Mutating an antibody Fv against a Bellilinea protein

The target is the DUF6922 domain-containing protein from Bellilinea.

Target sequence: MTNSDRTGLPEFLRSLFWDVDFNRLNWDAHREYIAGRILESGNWNAIRWLRTTWGDDALRAYLLSRKGRGLSPPQLRYWQVVLNLPSDEVDVWIARLKTGIWEKRISG

Starting Fv, numbered sequentially along each chain: VH: DVQLQESGPGLVKPSQSLSLTCTVTGYESPPNFTPNWIRQFPGNKLEWMGYIIIEYMDNYNPSLKSRISITRDTSKNQFFLQLNSVTTEDTATYYCAISYKKNVYWGQGTLVTVSA VL: DIVLTQSPTIMSVSPGEKVTLTCSASSSVSKSKMYWYQQKPGSSPKVWIYSTSNLASGVPARFSGSGSGTSYSLTISSMEAEDAASYFCLQIGQGRRTFGGGTKLELK

Modelled complex:
């Protein structure tokens, strides 16, 4: 990190981080929080920014370490294809979600 | 269903610290949520105390900033309130809450009385 | 911080009457950041109206919300006994959350 600790977040992300002080968010300091929110609820512009900013290798490692937590089955299949995630692991992640009522209640 | 439950001592002596735990349940895979603490005084006034995001960002009510700490243990889906140097004016019902995916979920509240 | 003022502190209303609760802000609040909570004795506050005018799930259609800038209101078109409760406005702008003092709505 060669530059100041100023926020590096584009303004279009502000509405996604409605529940915190967006002006205090910093990519370098808050990567996992920011990435998690974008992966869970981001639109296509947010996803593209995340892939460009963090890179697919880092995203792959992040999703594997979280075991796909917070994502819906369609999102997990998308990332399985895009990031070449192991299909047997993604199958397990999706099966876990189908036994839980959590995702249905939250997405409504 | 996502559920929150406050726990901790209901009685605290003046000048000591108030410590509460919030346990979040109702899902298999823990979400990326934002912990909050709110209290309600006798007479029903509500006061937002603060929130945190992971490790490096807190936003506390300025009136409490010198005495408050909110922390989180993601491995147990728990987060915590510590309020130091309490007085009888800190007697209130304490609620934990989380913000998650455009919703806010509240605990049921726990009364804490500060009395000699 | 933005101060939210609700008056009166207590309002007594007969069944079938129209009720309007007001919330005044010390400075402008975005419509997307203004909320109303209902609280009955012995229970935690519950989101009643979000983003100024959207009813939370399960809220009867007789409720509505409106406002902009520094002036917001919650309206009940015809008072029912179950509507007796305390109502609080909340702003969540800038990440610093402040509640109004509340109005206790009583059935006459």
């Amino acid at each position: 990190m060669t530059n100041s600790d100023r926020t590096g977040l584009p303004e279009f992300l502000r509405s996604l981080f409605w529940d915190v002080d967006f002006n205090r968010l910093n990519w370098d300091a808050h990567r996992e929080y920011i990435a998690g929110r974008i992966l869970e609820s981001g639109n296509w512009n947010a996803i593209r920014w995340l892939r460009t900013t963090w890179g697919d290798d880092a995203l792959r490692a992040y999703l594997l370490s979280r075991k796909g937590r917070g994502l819906s089955p369609p999102q997990l299949r998308y990332w399985q294809v895009v990031l070449n995630l192991p299909s047997d692991e993604v199958d397990v992640w999706i099966a876990r979600l189908k036994t839980g009522i959590w995702e249905k209640r939250i997405s409504g | 269903d996502v559920q929150l439950q406050e726990s901790g001592p209901g009685l605290v002596k003046p000048s000591q610290s108030l410590s509460l735990t919030c346990t979040v349940t109702g899902y298999e895979s823990p979400p990326n949520f934002t912990p909050n603490w709110i209290r309600q005084f006798p007479g029903n006034k509500l006061e937002w105390m603060g929130y945190i995001i992971i490790e490096y960002m807190d936003n506390y009510n300025p009136s409490l900033k010198s005495r408050i700490s909110i922390t989180r243990d993601t491995s147990k889906n728990q987060f915590f309130l510590q309020l130091n140097s309490v007085t009888t004016e800190d007697t209130a019902t304490y609620y934990c809450a989380i913000s998650y995916k455009k919703n806010v979920y509240w605990g049921q509240g726990t009364l804490v009385t500060v009395s000699a | 911080d933005i101060v939210l003022t609700q008056s009166p502190t207590i309002m007594s209303v007969s069944p079938g009457e129209k009720v309007t609760l007001t919330c005044s802000a010390s400075s402008s609040v975005s419509k997307s950041k203004m909320y109303w909570y209902q609280q009955k004795p012995g229970s935690s506050p519950k989101v009643w109206i979000y983003s100024t005018s959207n009813l939370a799930s399960g809220v009867p259609a007789r409720f509505s919300g409106s406002g902009s800038g520094t002036s917001y209101s919650l309206t009940i078109s015809s008072m029912e006994a179950e509507d007796a409760a305390s109502y609080f406005c909340l702003q969540i702008g800038q990440g610093r959350r402040t509640f109004g003092g509340g109005t206790k709505l009583e059935l006459k």

All structures and binding outcomes here are predicted, and none is measured.

Round 1. Heavy Pro31 and Glu55 make no lasting target contact. How should heavy Pro31Gly plus Glu55Asp compare with the starting design, our first reference?

Prediction: Likely improved, so this becomes the reference. Neither new residue engages the target, but heavy Ser29 gains a hydrogen bond to the target's Gly70 backbone. Glycine may loosen CDR-H1, though neither mutation is tested alone.

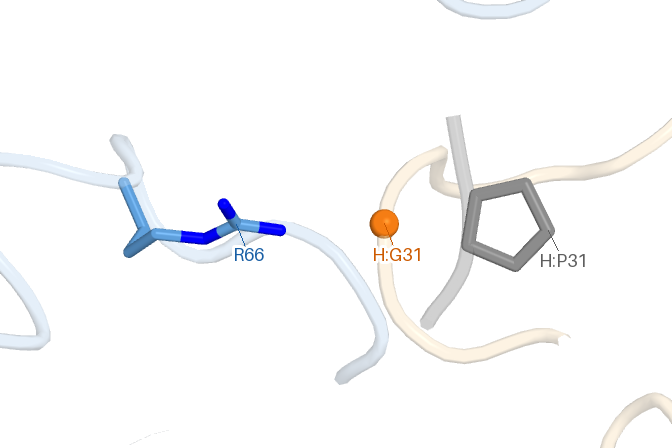
Heavy Pro31Gly near target Arg66, overlaid on the new pose, with old side chains gray, new ones orange and target residues blue. Throughout, dashed lines are the polar contacts of just the one model drawn; the text follows the consensus of the predictions, so the two can differ.

Round 2. The backbone of heavy Asp58, in CDR-H2, hydrogen-bonds to target Arg24. Should we expect heavy Asp58Thr to improve the binder?

Prediction: Yes, a large improvement is expected, and the mutation is kept. The backbone bond persists, while heavy Asn32 gains packing and a hydrogen bond with target Arg37. The benefit may be indirect, since local contacts do not explain it.

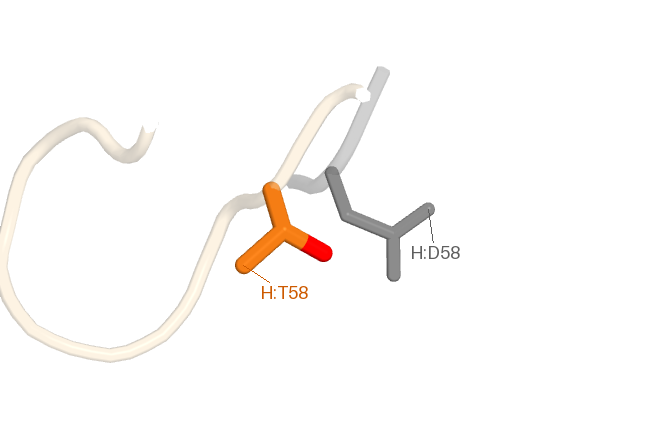
Heavy Asp58Thr, with no target residue near enough to draw.

Round 3. Heavy Gly31 grazes the target, heavy Asn32 bonds to target Tyr33, Arg37 and Glu40, and light Arg97 bonds to the target's Asp19 backbone. Does combining heavy Gly31Pro, heavy Asn32Gly and light Arg97Leu outperform the reference?

Prediction: No, it is expected to underperform badly, and no reliable pose emerges. Leucine cannot supply arginine's side-chain hydrogen bond, one possible cause.

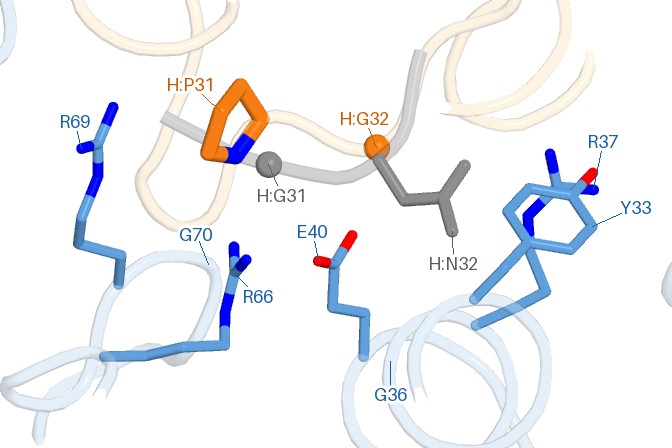
Heavy Asn32Gly and Gly31Pro on the earlier pose, near target Tyr33, Arg37 and Glu40.

Round 4. Heavy Pro30 rests against target Trp102, and heavy Ile54 against target His30 and Tyr33. Are heavy Pro30Arg and Ile54Met likely to reinforce the interaction?

Prediction: No, it is likely left as is, and the reference stays. Arginine adds contact with target Arg69, but methionine loses target His30 and heavy Asn32 loses its bond to target Arg37. These changes may cancel.

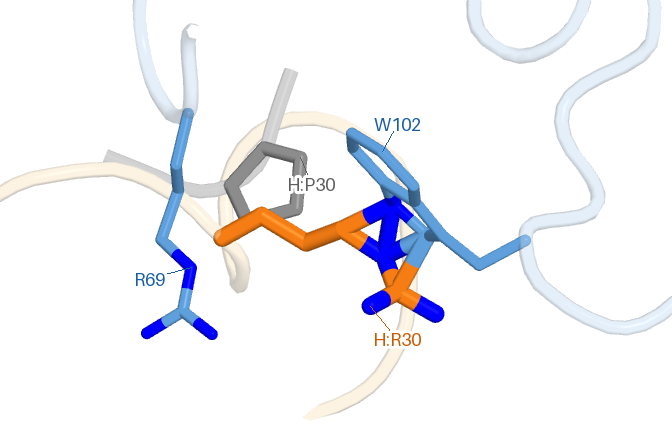
Heavy Pro30Arg with target Arg69 and Trp102.

Round 5. Heavy Asn32 bonds to target Tyr33, Arg37 and Glu40, heavy Phe33 has no stable contact, and heavy Asn59 brushes target Asp21 and Arg24. Report the expected outcome of heavy Asn32Gly, Phe33Leu and Asn59Gln.

Prediction: Likely improved, and all three carry forward. The pose shifts, the heavy Gly32 backbone bonds to target Arg37, and heavy Glu28 gains a salt bridge to target Arg69 and contact with Trp102. The leucine and glutamine touch only lightly. CDR-H1 may settle better, but no single mutation can be credited.

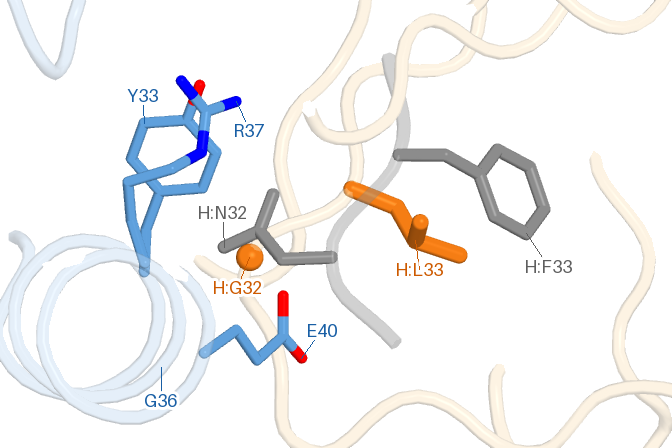
Heavy Asn32Gly and Phe33Leu with target Tyr33, Gly36, Arg37 and Glu40.

Round 6. Heavy Gly32 bonds to target Arg37, heavy Met57 lies against target Arg24, Leu25 and His30, and light Ile92 against target Trp18. Should heavy Gly32Ser, heavy Met57Asn and light Ile92Val improve the binder?

Prediction: No, expect a steep decline. Serine bonds to target Glu40 and asparagine to target His30, but asparagine loses methionine's other contacts and valine scarcely reaches target Trp18. The new hydrogen bonds apparently cannot replace lost packing.

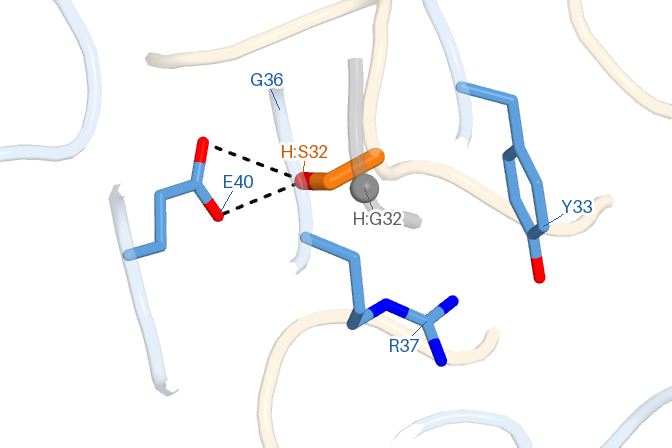
Heavy Gly32Ser with target Tyr33, Gly36, Arg37 and Glu40.

Round 7. Heavy Lys102, in CDR-H3, has no consistent target contact. Does heavy Lys102Arg outperform the reference?

Prediction: No, predicted performance is on par, and lysine stays. Arginine skims target Trp18, while light Lys33 loses its packing there. Keeping the charge at a peripheral site probably changes little.

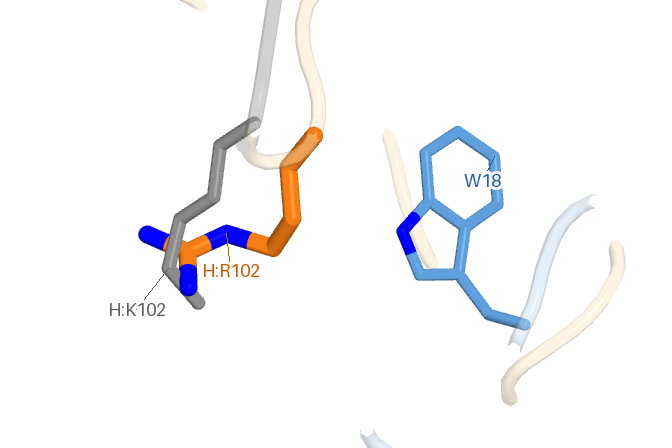
Heavy Lys102Arg with target Trp18.

Round 8. Light Gln94, in CDR-L3, lightly touches target Val20 and Asp21. Is light Gln94Lys likely to reinforce the interaction?

Prediction: No, it is likely unchanged, and the reference stands. Heavy Lys101 gains a backbone bond to target Trp18, but the new lysine remains marginal, forming no salt bridge with target Asp21.

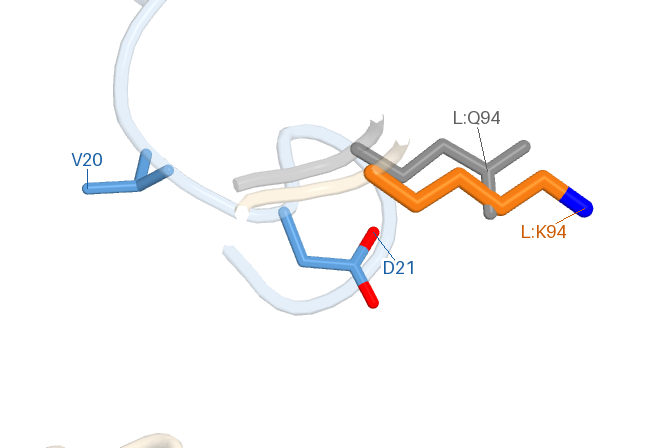
Light Gln94Lys with target Val20 and Asp21.

Round 9. Heavy Ser99, in CDR-H3, sits against target Trp18 and hydrogen-bonds to Asp19. Report the expected outcome of heavy Ser99Asp.

Prediction: Likely severely impaired, with no dependable pose. Placing a carboxylate beside target Asp19 probably trades a hydrogen bond for repulsion.

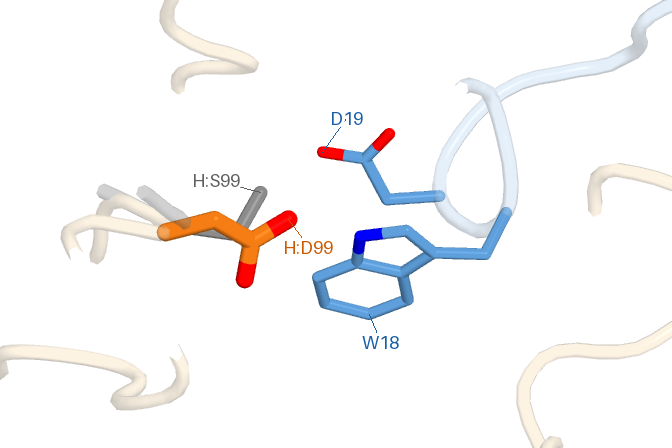
Heavy Ser99Asp on the earlier pose, with target Trp18 and Asp19.

Round 10. Heavy Asp55 contacts target His30 and bonds to the backbone of target Glu32 and Tyr33, despite the glutamate's like charge. Should heavy Asp55Trp bring an improvement?

Prediction: No, expect a large decline. Tryptophan retains only packing against target Glu32. A small acceptor for backbone hydrogen bonds seems to matter more than relieving repulsion.

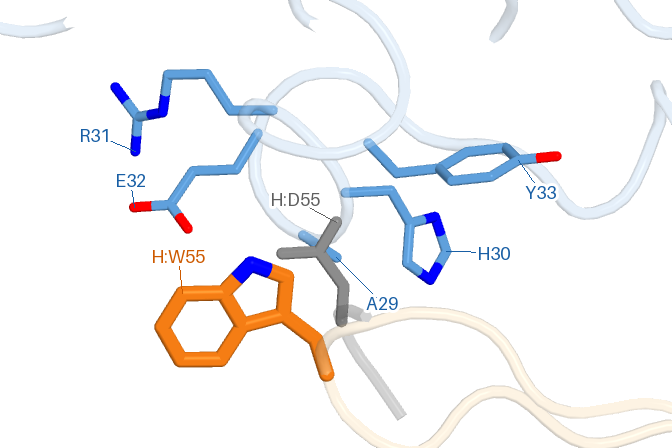
Heavy Asp55Trp with target Ala29 through Tyr33.

Round 11. Heavy Tyr105, in CDR-H3, makes no lasting target contact. Does heavy Tyr105Pro outperform the reference?

Prediction: No, it is modelled as on par and is not kept. Proline also makes no lasting contact, which may explain the tolerance, although heavy Glu28 loses its packing with target Trp102.

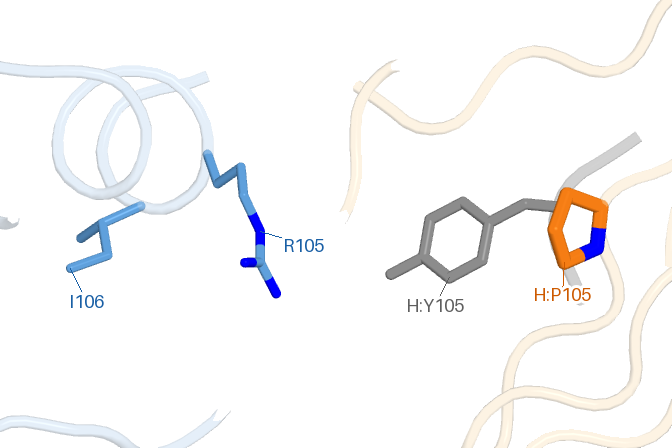
Heavy Tyr105Pro with target Arg105 and Ile106.

Round 12. Heavy Met57 meets target Arg24, Leu25 and His30, while light Gly95 brushes target Asp19 through Asp21. Are heavy Met57Phe and light Gly95Phe likely to reinforce binding?

Prediction: No, binding is likely much undermined. Light Phe95 meets target Asp21, but heavy Phe57 misses target Leu25, and heavy Asp55 loses its bond to target Glu32. A rigid ring may fit worse than flexible methionine, though either mutation could be responsible.

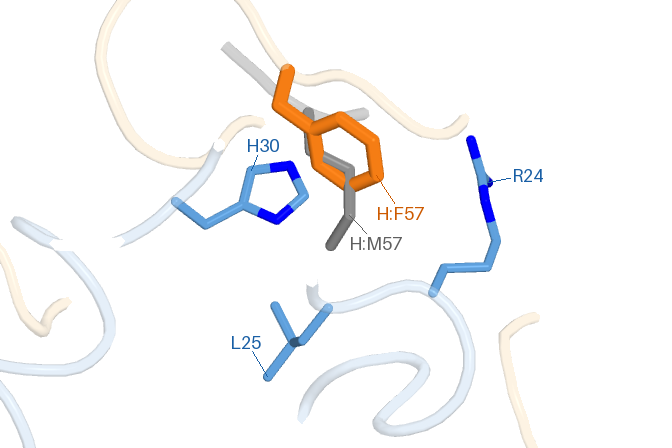
Heavy Met57Phe with target Arg24, Leu25 and His30.

Round 13. Heavy Ile53, in CDR-H2, nestles against target His30 and Tyr33. Report the expected outcome of heavy Ile53Trp.

Prediction: Likely greatly impaired. Tryptophan reaches target Val20, Asp21, Arg24 and Leu25, but the pose shifts, breaking the bonds from heavy Gly32 and Thr34 to target Arg37. Its bulk probably displaces the binder.

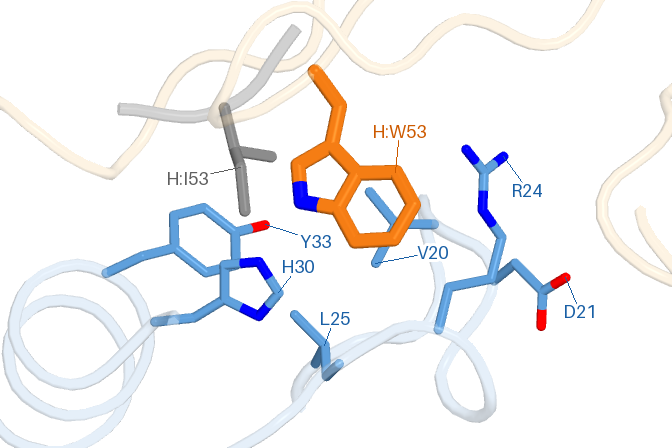
Heavy Ile53Trp with target Val20, Asp21, Arg24, Leu25, His30 and Tyr33.

Round 14. Heavy Pro30 lies against target Glu40, Arg69 and Gly70, and the heavy Thr58 backbone bonds to target Arg24. Should heavy Pro30Trp with Thr58Asp improve the binder?

Prediction: No, expect a sharp decline. The backbone bond survives, but tryptophan finds no stable contact, the pose moves, and heavy Glu28 loses its salt bridge. Undoing round 2 plausibly contributes too.

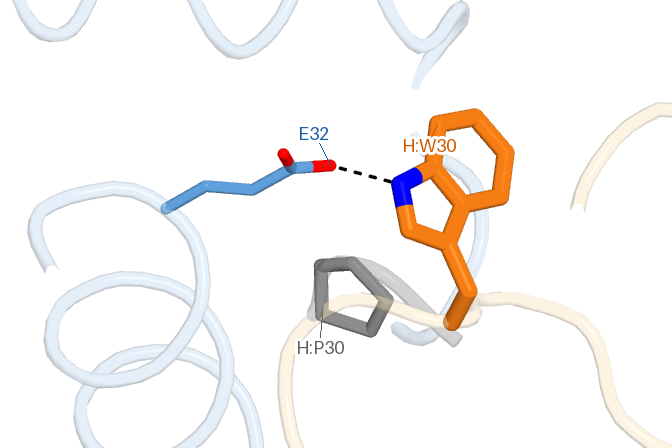
Heavy Pro30Trp, overlaid on the new pose, near target Glu32.

Round 15. Heavy Gly32 bonds to target Arg37, and heavy Lys101 grazes target Trp18, Glu40, Ser41 and Arg105. Does heavy Gly32Glu with Lys101Glu outperform the reference?

Prediction: No, it is expected to fall far short, and cannot be placed with confidence. Both glutamates would lie near target Glu40, so repulsion is a plausible cause.

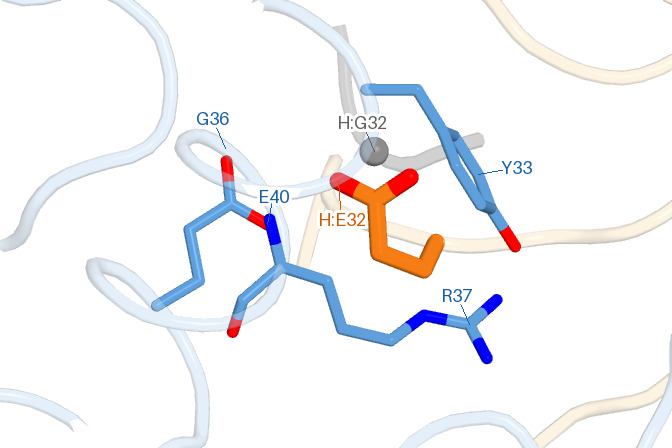
Heavy Gly32Glu with target Tyr33, Gly36, Arg37 and Glu40.

Round 16. Heavy Met57 contacts target Arg24, Leu25 and His30, and heavy Ser99 engages target Trp18 and Asp19. Are heavy Met57Ile and Ser99Arg likely to reinforce the interaction?

Prediction: No, it is likely strongly undermined. Isoleucine keeps only target His30. Arginine forms salt bridges with target Asp19 and Glu40 but approaches the positive Arg37, which loses its bonds to heavy Gly32 and Thr34. Crowding, repulsion and lost packing may all contribute.

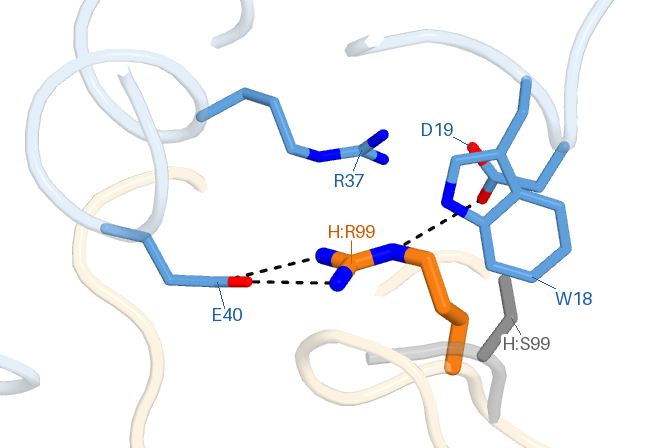
Heavy Ser99Arg with target Trp18, Asp19, Arg37 and Glu40.

The best design comes from round 5 and is predicted to bind far better than the start. It carries heavy Pro31Gly, Asn32Gly, Phe33Leu, Glu55Asp, Asp58Thr and Asn59Gln.

Final sequence: VH: DVQLQESGPGLVKPSQSLSLTCTVTGYESPGGLTPNWIRQFPGNKLEWMGYIIIDYMTQYNPSLKSRISITRDTSKNQFFLQLNSVTTEDTATYYCAISYKKNVYWGQGTLVTVSA VL: DIVLTQSPTIMSVSPGEKVTLTCSASSSVSKSKMYWYQQKPGSSPKVWIYSTSNLASGVPARFSGSGSGTSYSLTISSMEAEDAASYFCLQIGQGRRTFGGGTKLELK

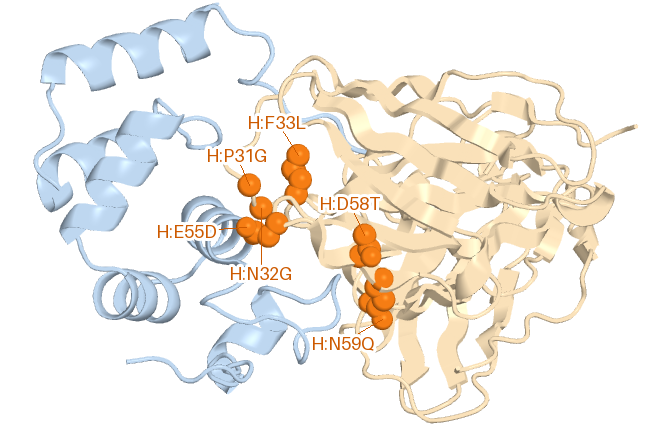
The final complex, with the target pale blue, the binder pale orange and mutated side chains as orange spheres.

The predictions favor a small hydrogen-bond donor, heavy Ser99, beside target Asp19, supported by heavy Thr34 and light Arg97, while light Lys33, Tyr35 and Ile92 pack around target Trp18. In heavy CDR-H2 they favor moderately sized Ile53, short Asp55 against the target backbone, flexible Met57, and threonine over aspartate at 58. In heavy CDR-H1 they favor Glu28 paired with target Arg69, and a glycine-rich loop whose Gly32 backbone reaches target Arg37.

They disfavor tryptophan at heavy 53 or 55 and aspartate at heavy 99. Less certainly, because the mutations come in groups, they disfavor replacing heavy Met57 or light Arg97, arginine at heavy 99, and acids near target Glu40. Extra contacts seem to help little when they cost existing hydrogen bonds and packing.